User: The target is a DUF4440 domain-containing protein from Bacteroidota: MKTLKNITIALLLLTAAAVGSFTQKEHDKAADKKAIFKTLENYNLGWERRDVELTIKDYADSTDWTNAFGDRVRTKEELSILLKEVFSLDFVMSGKQNYASHDLTFLSDHIALLRSRNLREGQKYSSGKAMPDRDINHLRVYEKIDGQWKIVSHMISQAHLKK
The starting minibinder is: MSEEEKEDEKDEVQFQLYVLFLRLVTFMLSNGGNEEVNKVIKKAFSKLRDPDASREEMKKAMEKMEKILEEYEKKKK

This is the structural model for those sequences.
């Protein structure tokens, strides 16, 4: 009788610990999601303000970044230099970002993928003529490093307009 | 060629110049620049910022960048 009671109590304690651990992981996931979407908010606000430091605030130092034209840089510093050039070009920076969708997937406790679709519209050439709307997809790979979610790889693709 | 068609062609050249500018800048970041590459990049940048840059000025800047990129591609073979 005492041996069975002790086994039952031990089983209940193990179950309670597992439930508590599971609940903490779900709470941590909600915080992780919020932190990841904050990085996107910073990126987008940085573009609107032409603020390179804000745009790349959450990039890892050794980030891998590829633009829609296939050009690649391999560090946050290289990305900073490139974006300083881009952010000084008025026709490039014209128009509005329009994020139609976000799709966040956790691969583990410390690796995440964020897919974003940006229907960029209202860009104008220097002549003032409207540029075609651009359907831009982003894939960002995140790693949680020292408790912080950093972008370690960023691939940008533009849908080709047939005709 | 109508005035609208000339402006459309200039707009297309401006975008192509921008695309080549990005390619050459990223090439320089990966491979190191030199005085000639830096000069070509600065010229292209000045034409991209100049709303009055002519189609011909932009095409000339593109040709210089294309030559550098072609030389880089030959060395990689």
């Amino acid at each position: 009788m005492k041996t069975l009671k002790n086994i039952t109590i031990a089983l209940l304690l193990l179950t309670a610990a597992a439930v508590g651990s599971f609940t903490q992981k779900e709470h941590d996931k909600a915080a992780d999601k919020k932190a990841i979407f904050k990085t996107l908010e910073n990126y987008n606000l940085g573009w609107e303000r032409r603020d390179v430091e804000l745009t790349i605030k959450d990039y890892a130092d050794s980030t891998d970044w590829t633009n829609a034209f296939g050009d690649r840089v391999r560090t946050k510093e290289e990305l900073s230099i490139l974006l300083k050039e881009v952010f000084s070009l008025d026709f490039v920076m014209s128009g509005k970002q329009n994020y139609a969708s976000h799709d966040l997937t956790f691969l583990s406790d410390h690796i995440a993928l964020l897919r974003s679709r940006n229907l960029r519209e209202g860009q104008k050439y220097s002549s003032g003529k409207a540029m075609p709307d651009r359907d831009i997809n982003h894939l960002r790979v995140y790693e949680k490093i020292d408790g912080q979610w950093k972008i370690v790889s960023h691939m940008i693709s533009q849908a080709h307009l047939k005709k | 060629m109508s005035e609208e068609e000339k402006e459309d062609e200039k707009d297309e050249v401006q975008f192509q110049l921008y695309v080549l500018f990005l390619r050459l800048v990223t090439f320089m970041l990966s491979n190191g620049g030199n005085e000639e590459v830096n000069k070509v990049i600065k010229k292209a940048f000045s034409k991209l910022r100049d709303p009055d840059a002519s189609r011909e000025e932009m095409k000339k800047a593109m040709e210089k960048m294309e030559k550098i990129l072609e030389e880089y591609e030959k060395k990689k073979k």
Where do they meet?

Reply: The binder, mainly through its first helix, covers a hydrophobic patch including target F69, L82, L89 and F91, bordered by D71, E78 and the loop around S126. All structures and binding outcomes here are computational estimates, and none has been measured.

User: What do F15Y and R23E do? In helix 1, F15 packs against target F69 and M131, while R23 grazes D71.

Reply: Predicted binding is much weaker, with no reliable pose. Glutamate may repel target D71, though the tyrosine could also contribute. The start remains the baseline.

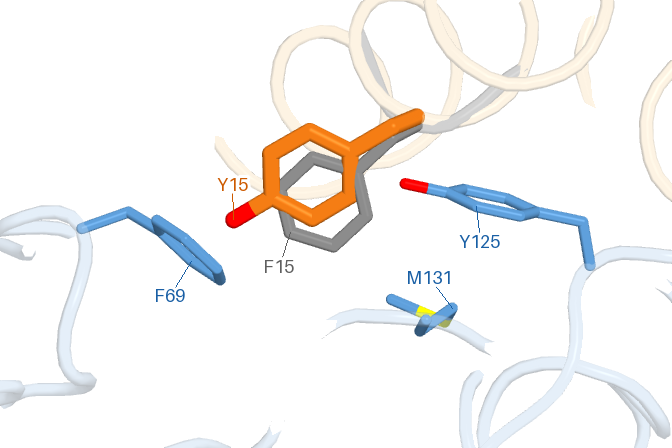
F15Y overlaid on the starting pose near target F69, Y125 and M131, with the old side chain gray, the new orange and the target blue. Throughout, dashed lines are the polar contacts of just the one model drawn; only those that persist from model to model count as bonds in the text.

User: And Q14E with L22T? In helix 1, Q14 touches target F91 and hydrogen-bonds to S126; L22 rests on F69.

Reply: The modelled interface improves, and this variant becomes the baseline. E14 keeps those contacts, T22 hydrogen-bonds to target N67 and D71, and binder Y18 and R23 sit closer against the target. Threonine's hydroxyl plausibly suits this polar spot, but either mutation could be responsible.

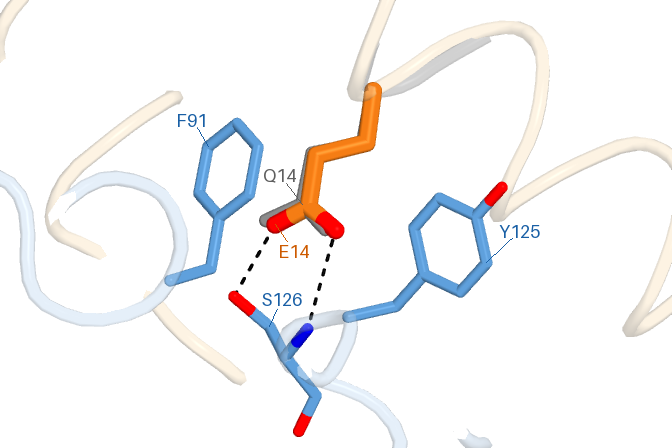
Q14E beside target F91, Y125 and S126.

User: What about S30T and N34K? S30, in helix 1, brushes target R72 and R74; N34, in a loop, has no lasting contact.

Reply: Predicted binding is sharply reduced. T30 remains peripheral, while K34 forms a salt bridge with target E77 and touches I81. Binder Y18 and F45 lose some packing, so the gain at the edge may disturb the fit elsewhere.

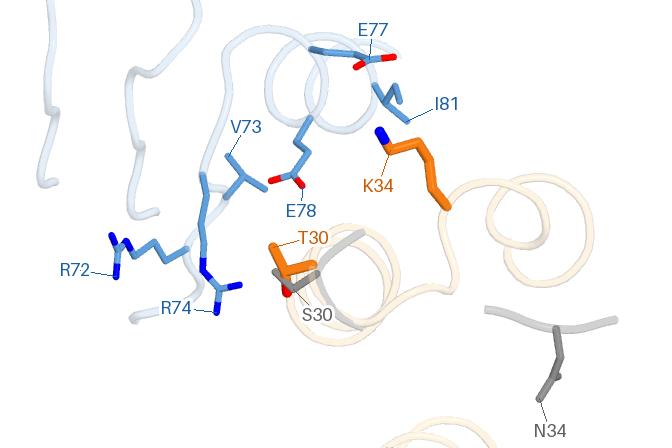
S30T and N34K with target R72, V73, R74, E77, E78 and I81.

User: How about D11E and R23F? D11, in helix 1, contacts target Y125 and hydrogen-bonds to S127. R23 now bonds to target F69's backbone and forms a salt bridge with D71.

Reply: The modelled interface deteriorates badly, leaving no dependable pose. Phenylalanine cannot supply arginine's charge or side-chain hydrogen bonds, a likely cost, although E11 may matter too.

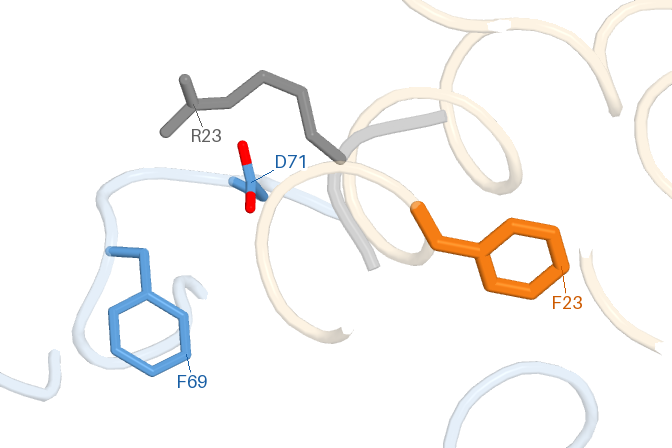
R23F overlaid on the baseline pose near target F69 and D71.

User: What happens with D8W and L29N? In helix 1, D8 forms a salt bridge with target K129, and L29 lies against E78 and I81.

Reply: By the score, this variant is far inferior. W8 merely packs on target K129; N29 keeps leucine's neighbours and bonds to the E78 backbone. That bond may not repay the lost charge pair and hydrophobic surface.

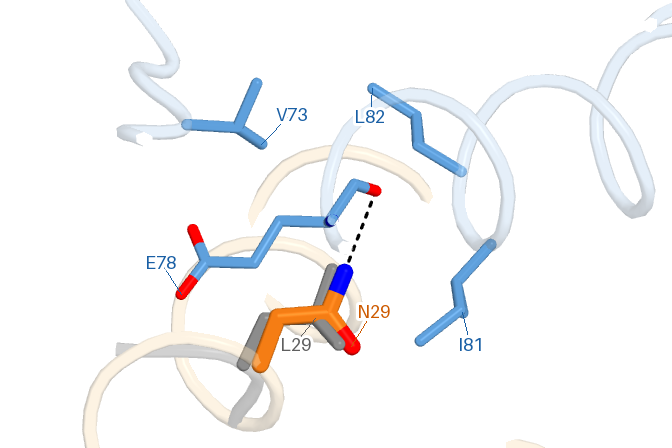
L29N among target V73, E78, I81 and L82.

User: And Y18M with R23P? Y18, in helix 1, nestles among target F69, V86, L89, F91 and V92; R23 holds F69 and D71.

Reply: Predicted binding is far weaker, and the placement is uncertain. Methionine lacks tyrosine's broad ring, while proline removes the salt bridge and probably distorts the helix.

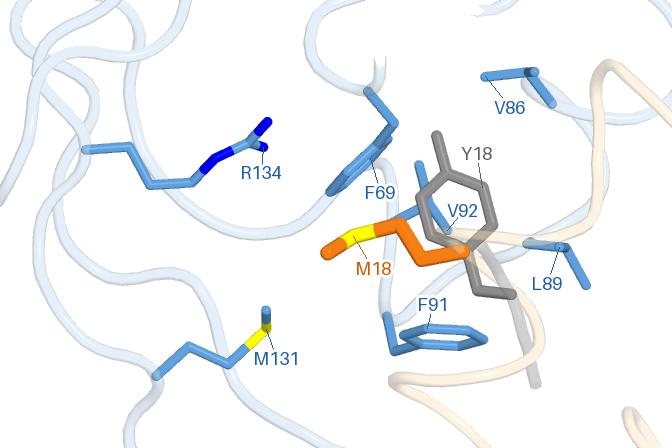
Y18M with target F69, V86, L89, F91, V92, M131 and R134.

User: What of R23K and T26A? R23 pairs with target D71, and T26, a helical turn away, packs against D71, V73 and L82.

Reply: The modelled interface deteriorates markedly. K23 still touches target D71 but loses the salt bridge and the bond to F69. A26 hardly reaches the surface, and binder T22 loses its bond to N67. Either smaller side chain could loosen this region.

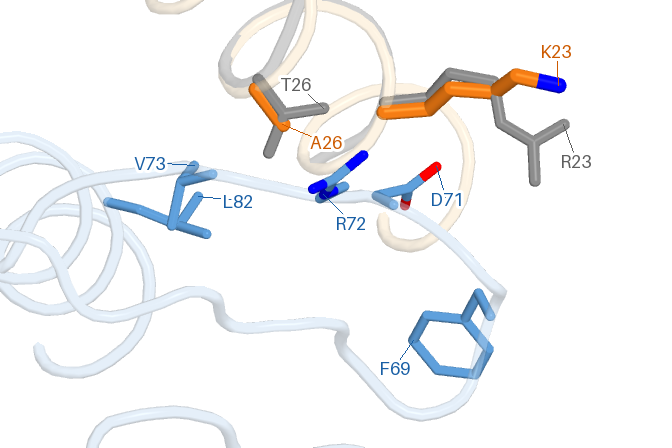
R23K and T26A near target F69, D71, R72, V73 and L82.

User: How do F21Q and R49K fare? F21, in helix 1, leans on target E85; R49, in helix 2, hydrogen-bonds to S88.

Reply: Predicted binding is reduced. Q21 makes no consistent contact, K49 touches target S88 without bonding, and binder R23 loses its bond to F69. Lost ring packing or lost hydrogen bonds could explain it.

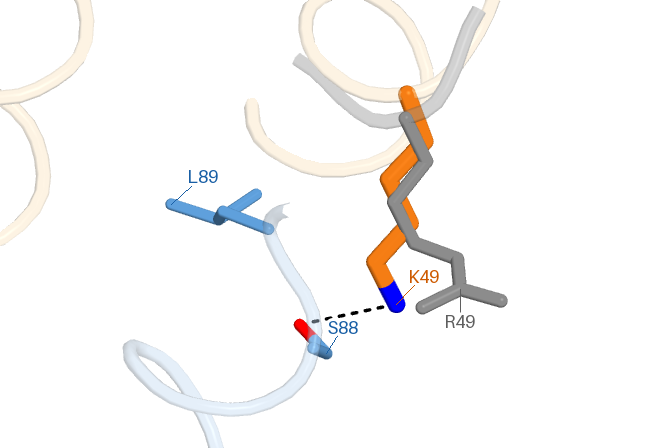
R49K beside target S88 and L89.

User: And F21Y with R23P, where F21 meets target E85 and R23 binds F69 and D71?

Reply: This variant is greatly inferior by the score and has no trustworthy pose. Proline within the helix is again the likely problem, so little can be concluded about tyrosine.

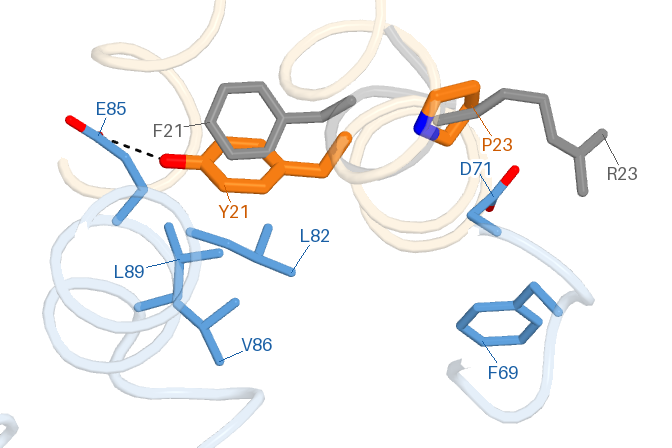
F21Y and R23P with target F69, D71, L82, E85, V86 and L89.

User: What about D11T and F45T? D11 engages target Y125 and S127; F45, in helix 2, covers E85, S88 and L89.

Reply: Predicted binding is essentially unchanged, so the baseline stays. T11 keeps target Y125, and T45 makes only glancing contact. Binder E7 now bonds to S127 and binder F21 reaches L89, perhaps compensating.

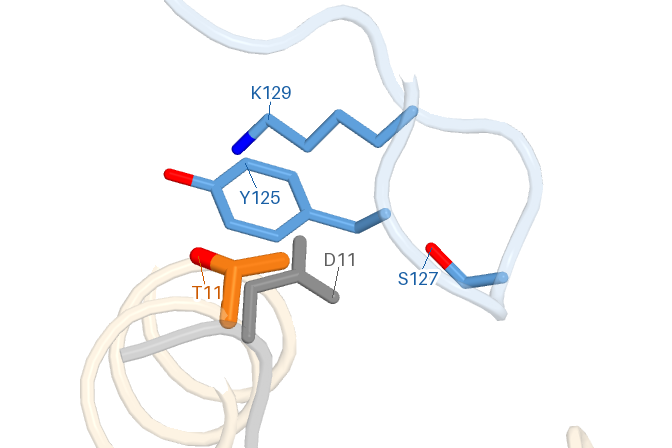
D11T near target Y125, S127 and K129.

User: And E14S with L29F? E14 touches target F91 and bonds to S126, while L29 contacts E78 and I81.

Reply: Predicted binding is weaker. S14 loses the hydrogen bonds, probably being too short. F29 also reaches target V73, but binder V25 comes off L82, suggesting the ring may shift the helix.

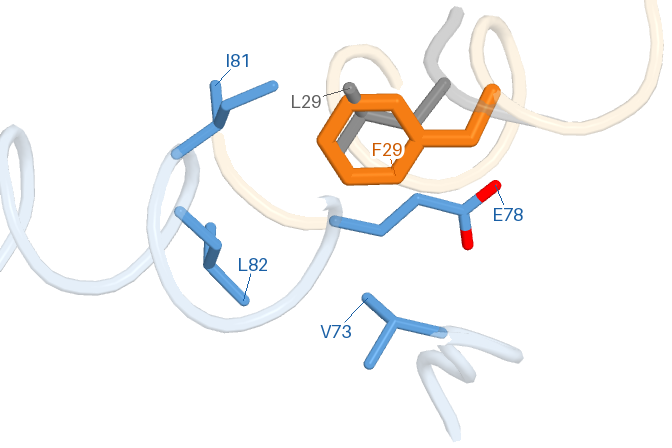
L29F among target V73, E78, I81 and L82.

User: What do V19I and T26A do? V19, in helix 1, sits on target F69, and T26 on D71, V73 and L82.

Reply: Predicted binding is greatly reduced. I19 keeps its contact, whereas A26 again falls short and binder T22 loses N67. The repeated pattern implicates alanine, though it is never tested alone.

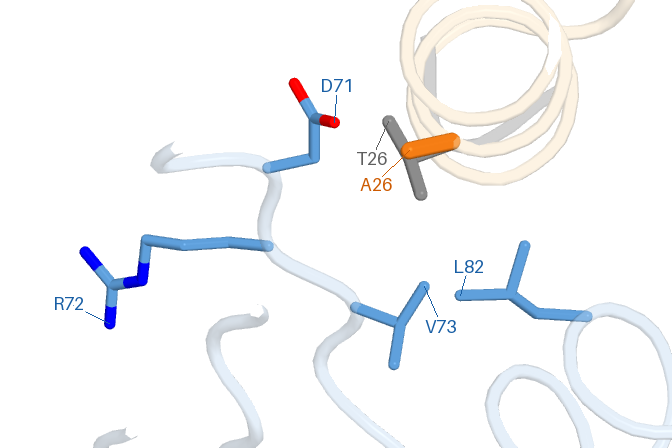
T26A facing target D71, R72, V73 and L82.

User: How about T26V and R49K? T26 packs on target D71, V73 and L82; R49 bonds to S88.

Reply: The modelled interface holds about level, and the baseline stands. V26 keeps the packing and adds target R72, and K49 bonds to the S88 backbone, though binder T22 loses its hydrogen bonds. Branched shape seems to matter more than a hydroxyl at 26. Lysine's apparent tolerance here also casts suspicion on F21Q earlier.

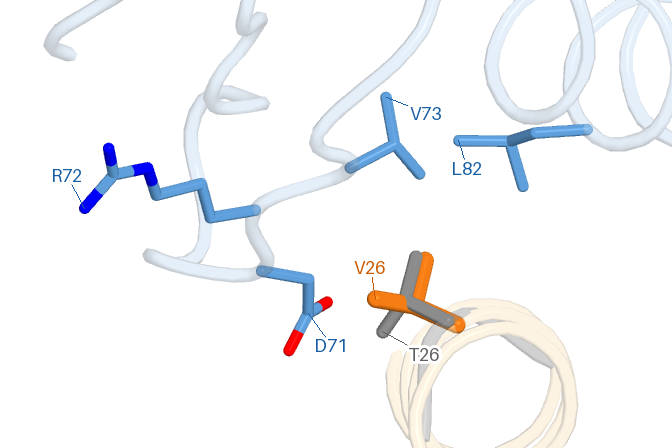
T26V facing target D71, R72, V73 and L82.

User: And D11F with L29H? D11 contacts target Y125 and S127, and L29 meets E78 and I81.

Reply: The score rates it far inferior. F11 packs on target Y125, S127 and K129 without the hydrogen bond, and binder E7 loses S127. H29 keeps the same neighbours. Bulk at 11 or a poorer fit at 29 may be responsible.

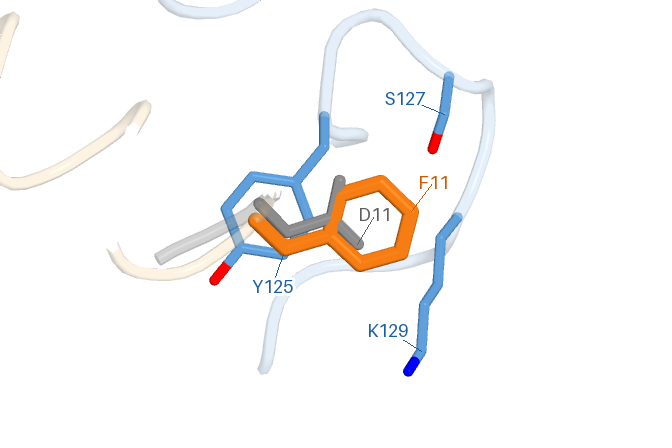
D11F near target Y125, S127 and K129.

User: What about F15W and F45L? F15 packs against target F69 and M131, and F45 against E85, S88 and L89.

Reply: Predicted binding is stronger, and both mutations join the baseline. W15 extends to target R134, while L45 only skims its neighbours. The larger ring plausibly fills the site better, but its effect is not isolated.

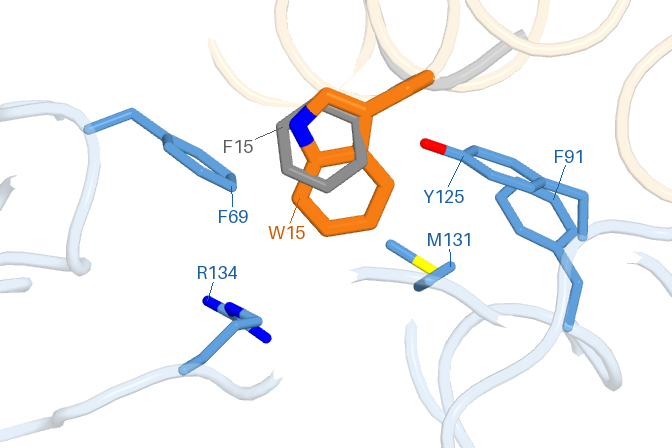
F15W with target F69, F91, Y125, M131 and R134.

User: And W15R with T22I? W15 lies against target F69, M131 and R134; T22 hydrogen-bonds to D71.

Reply: The modelled interface deteriorates severely. R15 loses that packing and just grazes target Y125, perhaps repelled by R134. I22 touches D71 and L82 but has no hydroxyl to bond with.

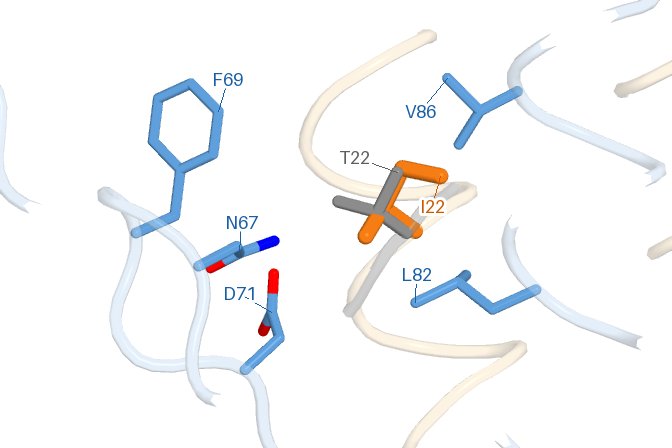
T22I with target N67, F69, D71, L82 and V86.

User: Which design comes out best?

Reply: The one carrying Q14E, F15W, L22T and F45L. Its interface is confidently modelled, and its predicted binding is much stronger than the start's: MSEEEKEDEKDEVEWQLYVLFTRLVTFMLSNGGNEEVNKVIKKALSKLRDPDASREEMKKAMEKMEKILEEYEKKKK

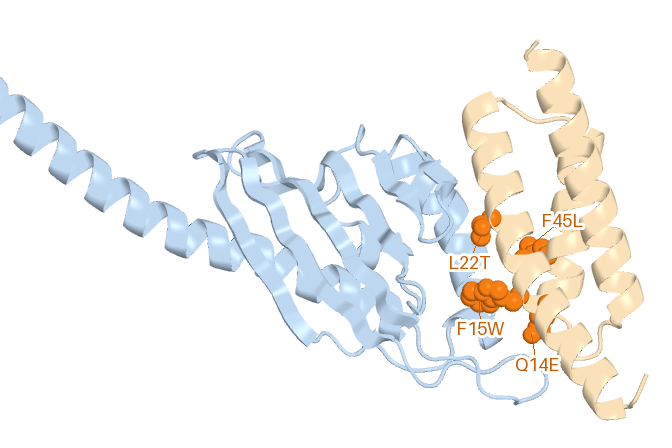
The final complex, target pale blue and binder pale orange, with changed side chains as orange spheres.

User: What does this target want from a binder?

Reply: Mutations come in pairs, so individual preferences are inferred. The predictions favor aromatic residues at binder 15 and 18 around target F69: tryptophan reaching M131 and R134, and tyrosine against L89, F91 and V92. Beside target D71, they favor threonine at 22, arginine at 23 and a branched threonine or valine at 26. Binder 14 seems to need enough length to hydrogen-bond to target S126, as glutamate does. D8, F21 and L29 are best kept, while 45 accepts smaller side chains.

They disfavor replacing R23, especially with proline, as well as alanine at 26, arginine at 15 and bulky rings at 8 or 11. Extra contacts at the edge do not by themselves improve predicted binding.